Designing an antibody against a Pallidibacillus glutaredoxin family protein

The target is a glutaredoxin family protein from Pallidibacillus, and the sequence used here may be just one domain of it. The binder is an antibody Fv, made of the variable domains of a heavy chain (HC) and a light chain (LC).

Target sequence: MVELILYAREGCHLCEEAELQLKVLQTSFPFNVKQIDIETDDQLNLKYGLSIPVIEYKGQVIQEGKIDTGKLILILQKIMEDNGCTI

Starting design: VH: EVQLVESGAEVKKPGSSVKVSCMASGGSFNRYGISWVRQAPGQGLEWMGGIIPRFGIANYAQKFQGRVTITADASTSTVYMELSSLRSEDTAVYYCARLDSDSENPFQEFALDVWGQGTTVTVSS VL: QSALTQPASLSGSPGQSITISCSGSSSDVGDLEDVSWYQQHPGKAPKLIIYDVSKRPSGVSDRLSGSKSGTTASLTISGLQAEDEADYYCSSFLDFLITVFGGGTKLTVL

The predicted pose of the binder on its target:
Amino acid sequence: MVELILYAREGCHLCEEAELQLKVLQTSFPFNVKQIDIETDDQLNLKYGLSIPVIEYKGQVIQEGKIDTGKLILILQKIMEDNGCTI
Amino acid sequence: EVQLVESGAEVKKPGSSVKVSCMASGGSFNRYGISWVRQAPGQGLEWMGGIIPRFGIANYAQKFQGRVTITADASTSTVYMELSSLRSEDTAVYYCARLDSDSENPFQEFALDVWGQGTTVTVSS
Amino acid sequence: QSALTQPASLSGSPGQSITISCSGSSSDVGDLEDVSWYQQHPGKAPKLIIYDVSKRPSGVSDRLSGSKSGTTASLTISGLQAEDEADYYCSSFLDFLITVFGGGTKLTVL
């Protein structure tokens, strides 16, 4: 099963928007989301604190900040193909 | 290897509609977006709209909202652009172009990497 | 009308380097994080020559390079040749498939 990581923190409006977009896309694409609160790890806060929300796949950032849903859909189609998934 | 082949030139009267087709070959239709870009004689490139063909999800430039409709037919790997209420200033070459990522970086930046040959639409009385 | 501003025309001599600028002119364009460049010869469809600011598709000459500083992207053509005479467009993606093109630059090789 494909897993995306969402790096976020509480009180972040863009992070809330990204979470909602991912939940909607899960109705069309078979993936799981692991959400990580960057405030629980000083290294993550240093790395991503100015970039959140950050969506990561297999260690690669695929989108950050204000999420472009159209681009994310195109990326998800590529991720499904990479995993041999038919959608 | 993917090619975009557009339908032939059209001559139209003002007030009519035109529907240009863009057929994809050599690859999966479900992997990329399609944009429509036009170019009036002696003018620059103007984005009209785009579609994610698998889902039929389209978006349009504000200038064309209400006059343009972009649709897709997955069974024939074809995208259509229909422009209604034609005027002489709609005389242009109409391109379809594939919005896709680099095979070396498939999950990242997208660009219009494959273009159709263009369809000339002439609007004259 | 274009949120991306390019010079209308530039000229150069064979062997010279030329740089075409592309500047964001509104907040809607942002920092030009995803800039592409297209080359168009007369009567032909545009061709992608640069994407993601500075990356070249396979088959594009290494004489063409892209860069960005702030809200200005640049296309540099080194060792200018006759076949470089064309129109050049920068482009950036906005929200949800929306694409903006610059006004275009006509490059003449003299």
């Amino acid at each position: 099963m494909v897993e995306l990581i969402l790096y976020a923190r509480e009180g972040c409006h863009l992070c809330e928007e990204a979470e909602l977009q991912l939940k909607v896309l899960q109705t069309s694409f078979p993936f799981n989301v692991k959400q990580i609160d960057i405030e629980t790890d000083d290294q993550l806060n240093l790395k991503y604190g100015l970039s959140i929300p950050v969506i990561e796949y297999k260690g690669q950032v695929i989108q950050e900040g204000k999420i472009d849903t159209g681009k994310l859909i195109l990326i998800l189609q590529k991720i499904m193909e990479d995993n041999g998934c038919t959608i | 290897e993917v090619q975009l082949v557009e339908s032939g030139a059209e001559v139209k009267k003002p007030g009519s509609s035109v529907k240009v087709s863009c057929m994809a070959s050599g690859g999966s239709f479900n992997r990329y977006g399609i944009s429509w870009v036009r170019q009036a004689p002696g003018q620059g490139l103007e984005w009209m709209g785009g579609i994610i063909p698998r889902f039929g999800i389209a978006n349009y430039a504000q200038k064309f909202q209400g006059r343009v409709t972009i649709t897709a037919d997955a069974s024939t790997s074809t995208v259509y652009m229909e422009l209604s209420s034609l005027r002489s200033e709609d005389t242009a070459v109409y391109y379809c172009a594939r919005l896709d990522s680099d095979s070396e970086n498939p999950f990242q930046e997208f660009a219009l990497d494959v273009w159709g040959q263009g369809t000339t639409v002439t609007v004259s009385s | 009308q274009s949120a991306l501003t390019q010079p209308a025309s530039l000229s150069g001599s064979p062997g010279q380097s030329i740089t075409i600028s592309c500047s964001g002119s509104s907040s809607d364009v942002g920092d030009l994080e995803d800039v592409s460049w297209y080359q168009q010869h007369p009567g032909k469809a545009p061709k992608l020559i640069i994407y993601d600011v500075s990356k070249r598709p396979s088959g594009v000459s290494d004489r063409l390079s892209g860069s960005k500083s702030g809200t200005t992207a640049s296309l540099t053509i080194s060792g200018l040749q006759a076949e470089d005479e064309a129109d050049y467009y920068c482009s950036s993606f906005l929200d949800f498939l929306i694409t903006v093109f610059g006004g275009g630059t006509k490059l003449t090789v003299l």

The site is mainly a helical stretch of the target from T69 to D82, where hydrophobic residues (I73, L74, I75, I79) lie among polar and charged ones (K71, Q77, K78, E81, D82). Around it are strand residues Y57, Q60 and I62, and loop residues F29, D68 and I87. Numbering is sequential along each chain and follows no antibody scheme. Antibody residues carry HC or LC, and residues without either label belong to the target.

All structures here are computed, so read every effect on binding as a prediction rather than a measurement.

Trial 1. The mutation is P to L at HC position 106, in CDR-H3. Put simply, it is predicted to make the binder stick less tightly than the starting design. The proline only grazes K78, and the leucine only grazes Q60. Nearby, HC F107 gains contact with I62 but leaves D82, while HC E109 loses its salt bridge to K71 and HC I52 leaves G70. Proline restricts the backbone, so it may help by holding the loop in shape. The starting design is kept.

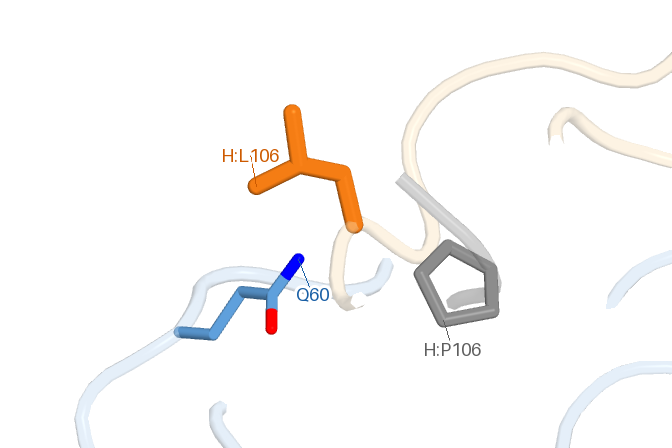
P to L at HC position 106 near target Q60, with the old binder laid onto the new pose, the old side chain gray, the new one orange and target residues blue. Only one of the repeated predictions is pictured each time, with dashes for its possible hydrogen bonds; some don't hold up in repeat predictions, and the text doesn't count them.

Trial 2. With S to L at HC position 101, also in CDR-H3, the estimated affinity is lower than that of the starting design. The serine barely reaches K78, whereas the leucine packs against I75 and K78. That looks like a gain, but HC F107 loses contact with D82 and the salt bridge from HC E109 to K71 disappears. The larger side chain probably unsettles the rest of the loop, so serine stays.

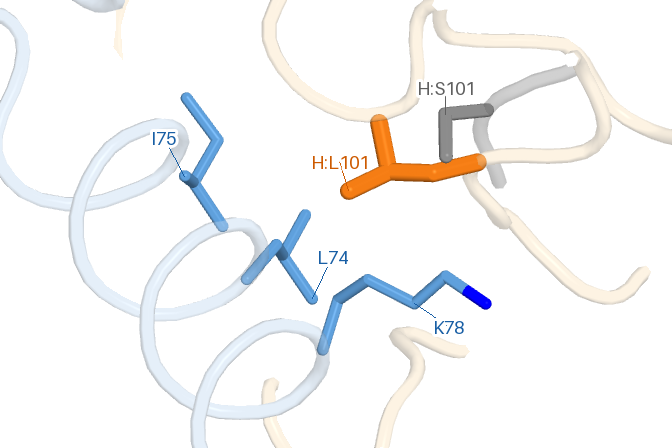
S to L at HC position 101, with target L74, I75 and K78.

Trial 3. Two mutations come together: R to F at HC position 54, in CDR-H2, and F to Y at HC position 107, in CDR-H3. So edited, the binder is expected to bind more strongly. At position 54, phenylalanine gives up the arginine's hydrogen bond to the I87 backbone but still lies against that residue. At position 107, tyrosine keeps the packing against Y57, I75, K78 and I79 and turns a simple contact with D82 into a hydrogen bond. HC R31 also gains contact with K78. A ring tipped with a hydroxyl plausibly suits a hydrophobic patch with an acidic edge, although neither mutation can be credited alone. Both are carried forward.

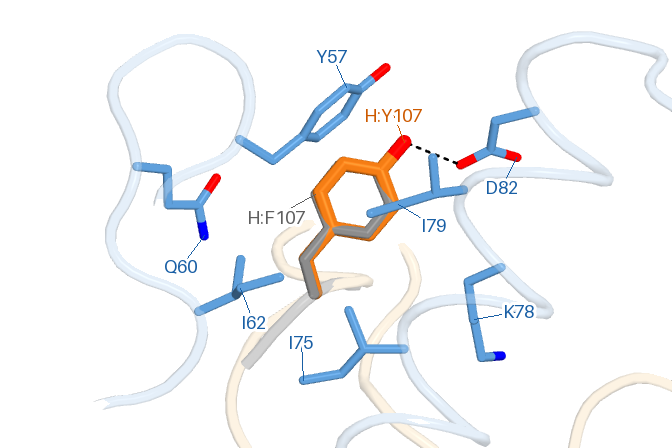
F to Y at HC position 107, with target Y57, I75, K78, I79 and D82 among the residues drawn.

Trial 4. Next is L to A at LC position 94, in CDR-L3, which in the model leaves the binder sticking about as tightly as the best design so far. The leucine only brushes D68, and the alanine makes no lasting contact. A hydrogen bond from HC Q108 to the V61 backbone also goes, at no evident cost. This side chain seems peripheral to the interface, and the mutation is not adopted.

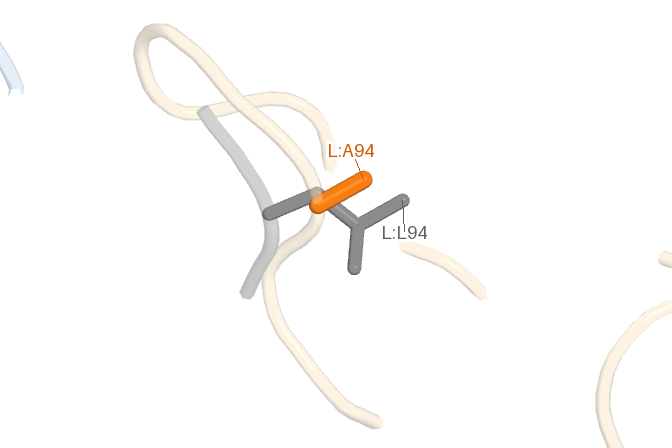
L to A at LC position 94, with no target residue close enough to be drawn.

Trial 5. For I to V at HC position 52, in CDR-H2, the estimated affinity is close to that of the best design so far. Isoleucine covers G70, I73 and L74, while the shorter valine covers I73, L74 and Q77. The backbones of HC Y32 and HC F54 gain hydrogen bonds to Q77, but the HC R31 salt bridge to E81 and the HC Y107 hydrogen bond to D82 are lost. These changes may roughly cancel, with either branched hydrophobic residue able to cover I73 and L74. Isoleucine stays.

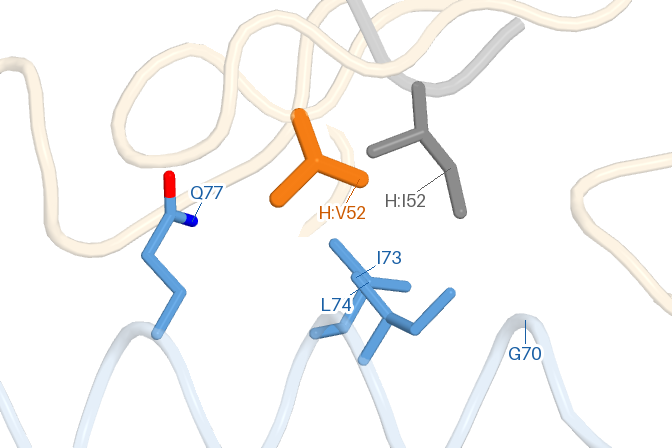
I to V at HC position 52, with target G70, I73, L74 and Q77.

Trial 6. If F to L is made at HC position 110, in CDR-H3, the binder is predicted to bind about as strongly as before. The phenylalanine rests against K71, L74, I75 and K78, and the leucine keeps only K71 and L74. LC F93 now reaches K71, while HC Q108 loses its contacts with Q60 and V61. An aromatic ring appears unnecessary here if a hydrophobic side chain still meets L74. Phenylalanine is retained.

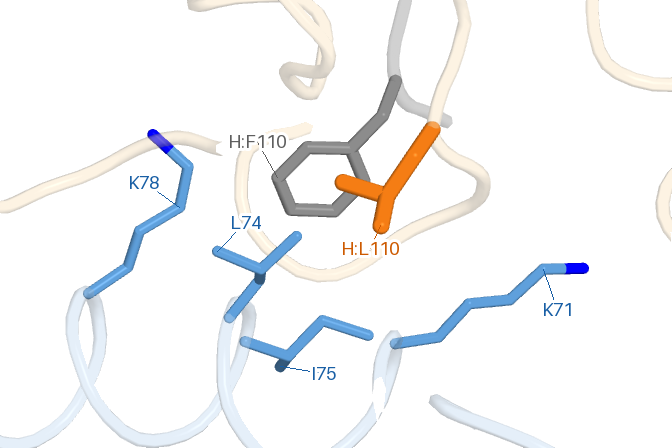
F to L at HC position 110, with target K71, L74, I75 and K78.

Trial 7. Changing F to Y at LC position 93, in CDR-L3, makes the modeled binder stick more tightly. The phenylalanine has no stable contact with the target. The tyrosine hydrogen bonds to D68 and packs against D68 and K71. Since the residues differ only by a hydroxyl, its pairing with the aspartate is the likely source of the gain, outweighing the lost contacts of HC R31 with K78 and HC Q108 with Q60. This mutation joins the best design so far.

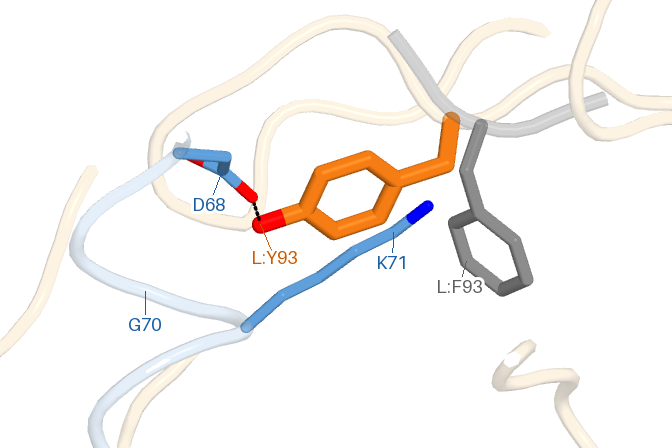
F to Y at LC position 93, with target D68, G70 and K71.

Trial 8. This variant combines F to D at HC position 110 with Y to W at LC position 93. Its affinity is estimated to be far lower than that of the best design so far. HC F110 packs against L74 and I75, whereas the aspartate hardly touches K71 and L74. The tryptophan still hydrogen bonds to D68, but now lies against G70, K71 and L74, and LC F96 loses its backbone hydrogen bond to D68. Placing a charge beside hydrophobic residues may be costly, and the larger ring may displace CDR-L3. The two effects cannot be separated, and both mutations are dropped.

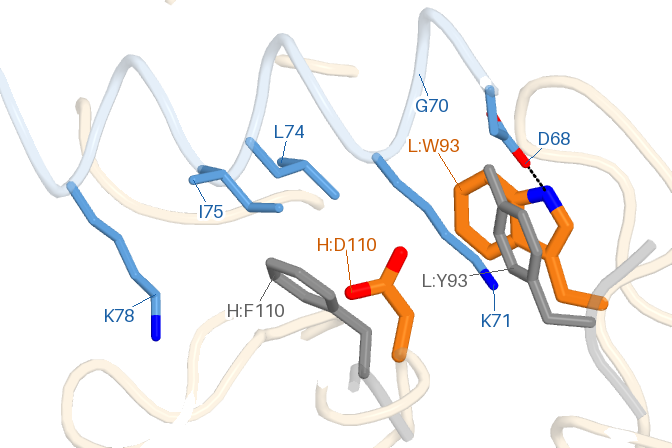
Y to W at LC position 93 and F to D at HC position 110, with target D68, G70, K71, L74, I75 and K78.

Trial 9. Given Y to L at HC position 32, in CDR-H1, and F to W at HC position 54, the binder is expected to bind much less strongly. The tyrosine lightly touches L74 and Q77, and the leucine only L74. The tryptophan keeps the contact with I87 and adds F29, but HC N30 loses its backbone hydrogen bond to Q77. These modest changes do not explain so large a drop or show which mutation causes it. Neither is kept.

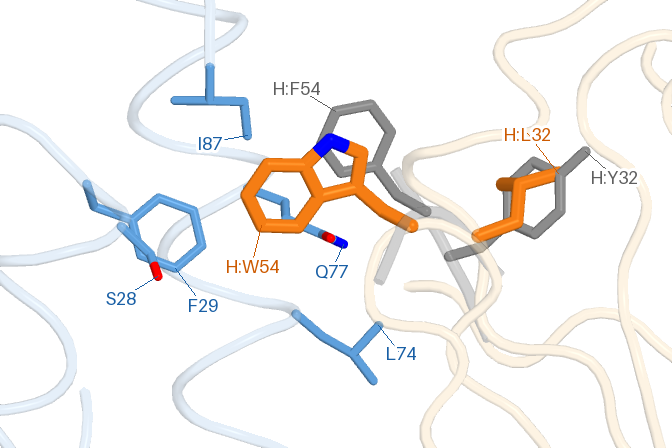
F to W at HC position 54 and Y to L at HC position 32, with target S28, F29, L74, Q77 and I87.

Trial 10. Put simply, Y to P at HC position 107 is predicted to loosen the binder's hold. Proline keeps only the contact with K78, giving up Y57, I75, I79 and the hydrogen bond to D82. HC P106 moves against Y57 and the HC Q108 backbone bonds to K71, while HC N30 loses its bond to Q77. Proline is probably too small to cover the patch that either aromatic residue fills, and it may also bend the loop. Tyrosine stays.

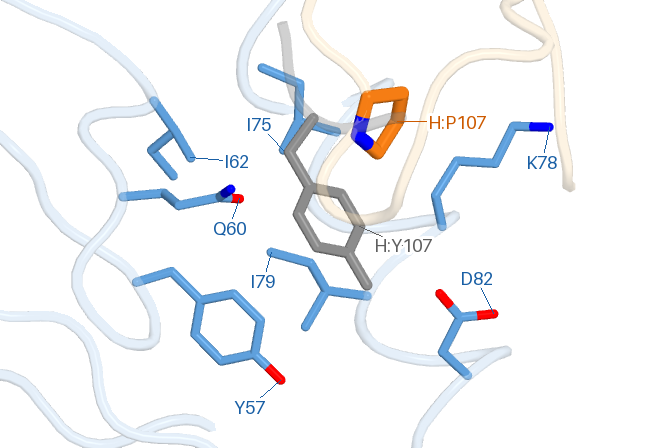
Y to P at HC position 107, with target Y57, I75, K78, I79 and D82 among the residues drawn.

Trial 11. The variant with N to Q at HC position 30, in CDR-H1, has a higher estimated affinity than the best design so far. Asparagine engages Q77 only through its own backbone. Glutamine keeps that hydrogen bond, adds one from its side chain to the Q77 backbone, and packs against Q77 and I87. Elsewhere, HC S101 gains a hydrogen bond to K78 and HC R31 packs against the same lysine, though HC F55 leaves S28. The extra methylene seems to bring the amide within reach of the helix. The mutation is carried forward.

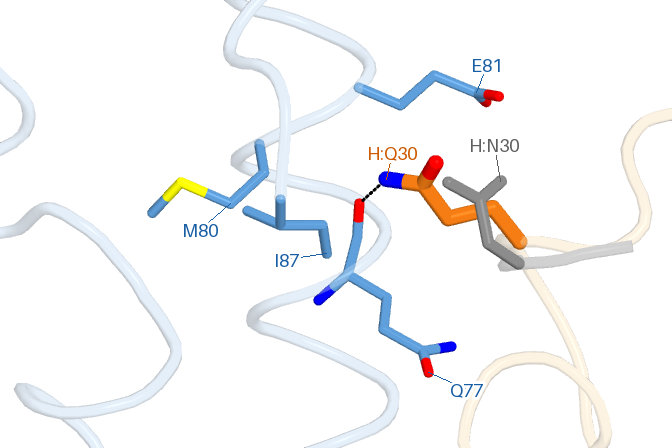
N to Q at HC position 30, with target Q77, M80, E81 and I87.

Trial 12. If Y to F is made at LC position 93, the binder is predicted to bind much less strongly. The hydrogen bond to D68 and the packing against D68 and K71 all vanish. Across the interface, HC Q30 loses its side-chain hold on Q77 and HC S28 loses a hydrogen bond to E81, with small packing gains in CDR-H2. This reversal of trial 7 supports the inference that the hydroxyl anchors the ring, and perhaps the wider pose. Tyrosine is retained.

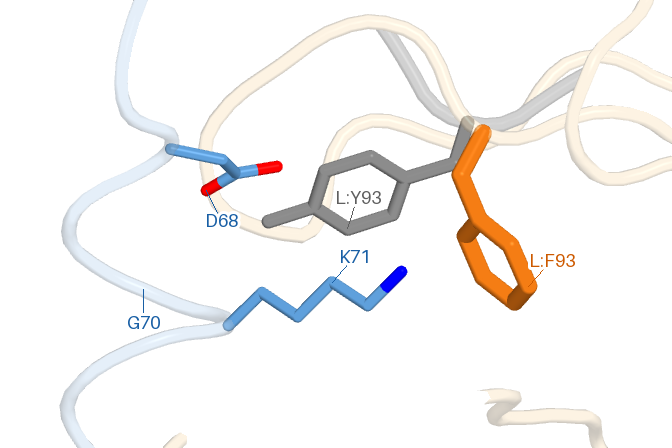
Y to F at LC position 93, with target D68, G70 and K71.

Trial 13. Together, S to E at HC position 101 and F to Y at LC position 96, in CDR-L3, make the modeled binder stick far less tightly. The glutamate packs against K78 but forms no salt bridge to replace the serine's hydrogen bond. The tyrosine repeats the phenylalanine's contacts, a backbone hydrogen bond to D68 and packing against T69 and G70. Again HC S28 lets go of E81, and the HC Q30 side chain of Q77. Crowding at position 101 would agree with trial 2, but the tyrosine may contribute too. Both are discarded.

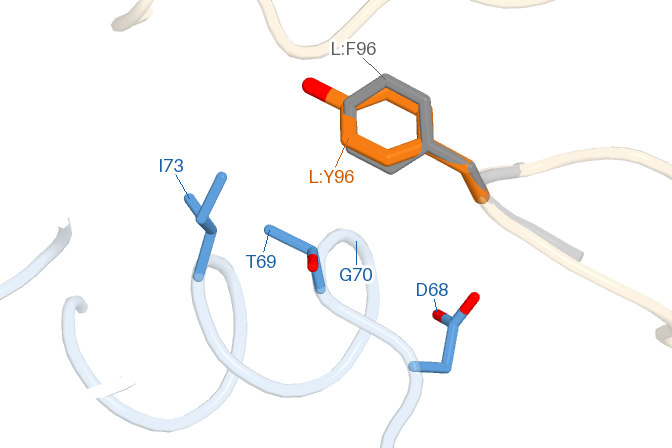
F to Y at LC position 96, with target D68, T69, G70 and I73.

Trial 14. With L to V at LC position 97, in CDR-L3, the estimated affinity falls far below that of the best design so far. The leucine only just reaches L74, and the valine makes no persistent contact. HC I52, HC F54 and HC F110 gain some packing, but the HC Q30 side chain loses Q77 and I87. The local contact is too slight to explain the result, so the leucine may instead support the arrangement of the loops. It stays.

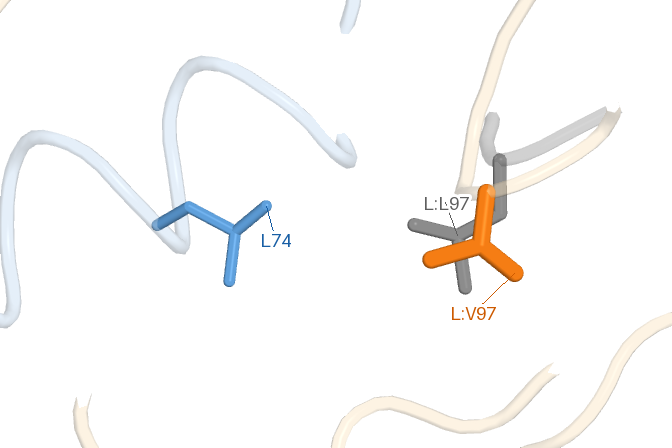
L to V at LC position 97, with target L74.

Trial 15. Edited by I to R at HC position 52, the binder is expected to bind much less strongly. The isoleucine sits against I73 and L74, but the arginine variant cannot be placed on the target with confidence, so its contacts are unknown. A long, charged side chain probably fits poorly on a hydrophobic surface that accepts isoleucine or valine. The mutation is not kept.

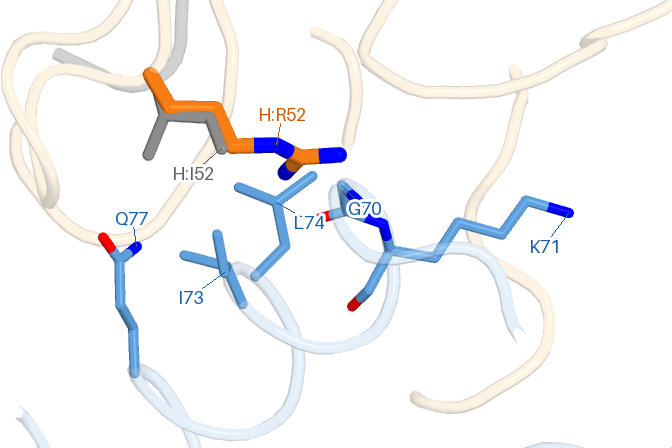
I to R at HC position 52, with the variant laid onto the earlier design's pose beside target G70, K71, I73, L74 and Q77.

The best design overall is the one from trial 11. It carries N to Q at HC position 30, R to F at HC position 54, F to Y at HC position 107 and F to Y at LC position 93. It is predicted to bind far more strongly than the starting design, and its interface is modeled with confidence.

Final design: VH: EVQLVESGAEVKKPGSSVKVSCMASGGSFQRYGISWVRQAPGQGLEWMGGIIPFFGIANYAQKFQGRVTITADASTSTVYMELSSLRSEDTAVYYCARLDSDSENPYQEFALDVWGQGTTVTVSS VL: QSALTQPASLSGSPGQSITISCSGSSSDVGDLEDVSWYQQHPGKAPKLIIYDVSKRPSGVSDRLSGSKSGTTASLTISGLQAEDEADYYCSSYLDFLITVFGGGTKLTVL

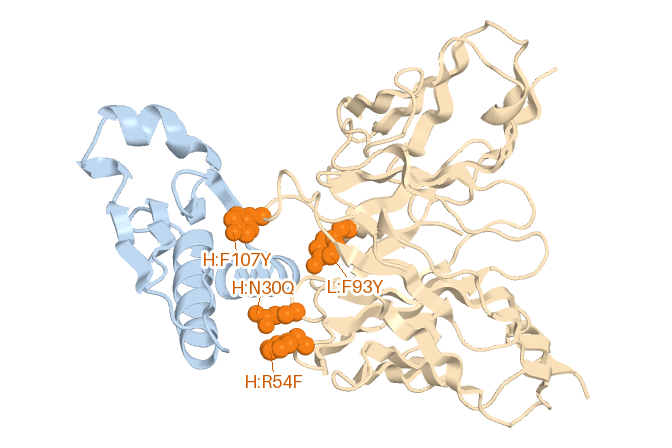
The whole final complex, with the target pale blue, the binder pale orange and the side chains that differ from the start as orange spheres.

What does this target want from a binder? The predictions favor hydrophobic cover for the middle of the helix: isoleucine or valine at HC position 52 against I73 and L74, and phenylalanine or leucine at HC position 110 against L74. They favor an aromatic ring at HC position 107 over Y57, I75 and I79. Tyrosine there also reaches D82, though its gain comes paired with phenylalanine at HC position 54, against I87.

Toward the ends of the helix, the predictions favor well-placed hydrogen bonds. The clearest case is tyrosine at LC position 93 for D68, followed by glutamine at HC position 30 for Q77. Salt bridges complete the modeled interface, although none is tested directly: HC R31 with E81 and D82, HC D100 with K78, and HC E109 and LC D34 with K71.

The predictions argue against arginine at HC position 52, proline at HC position 107, extra bulk at HC position 101 and losing the hydroxyl of LC Y93. Aspartate at HC position 110 and tryptophan at HC position 54 or LC position 93 are suspect, but appear only in paired mutations. Finally, they favor keeping HC P106 and LC L97, which scarcely touch the target yet may position the residues that do.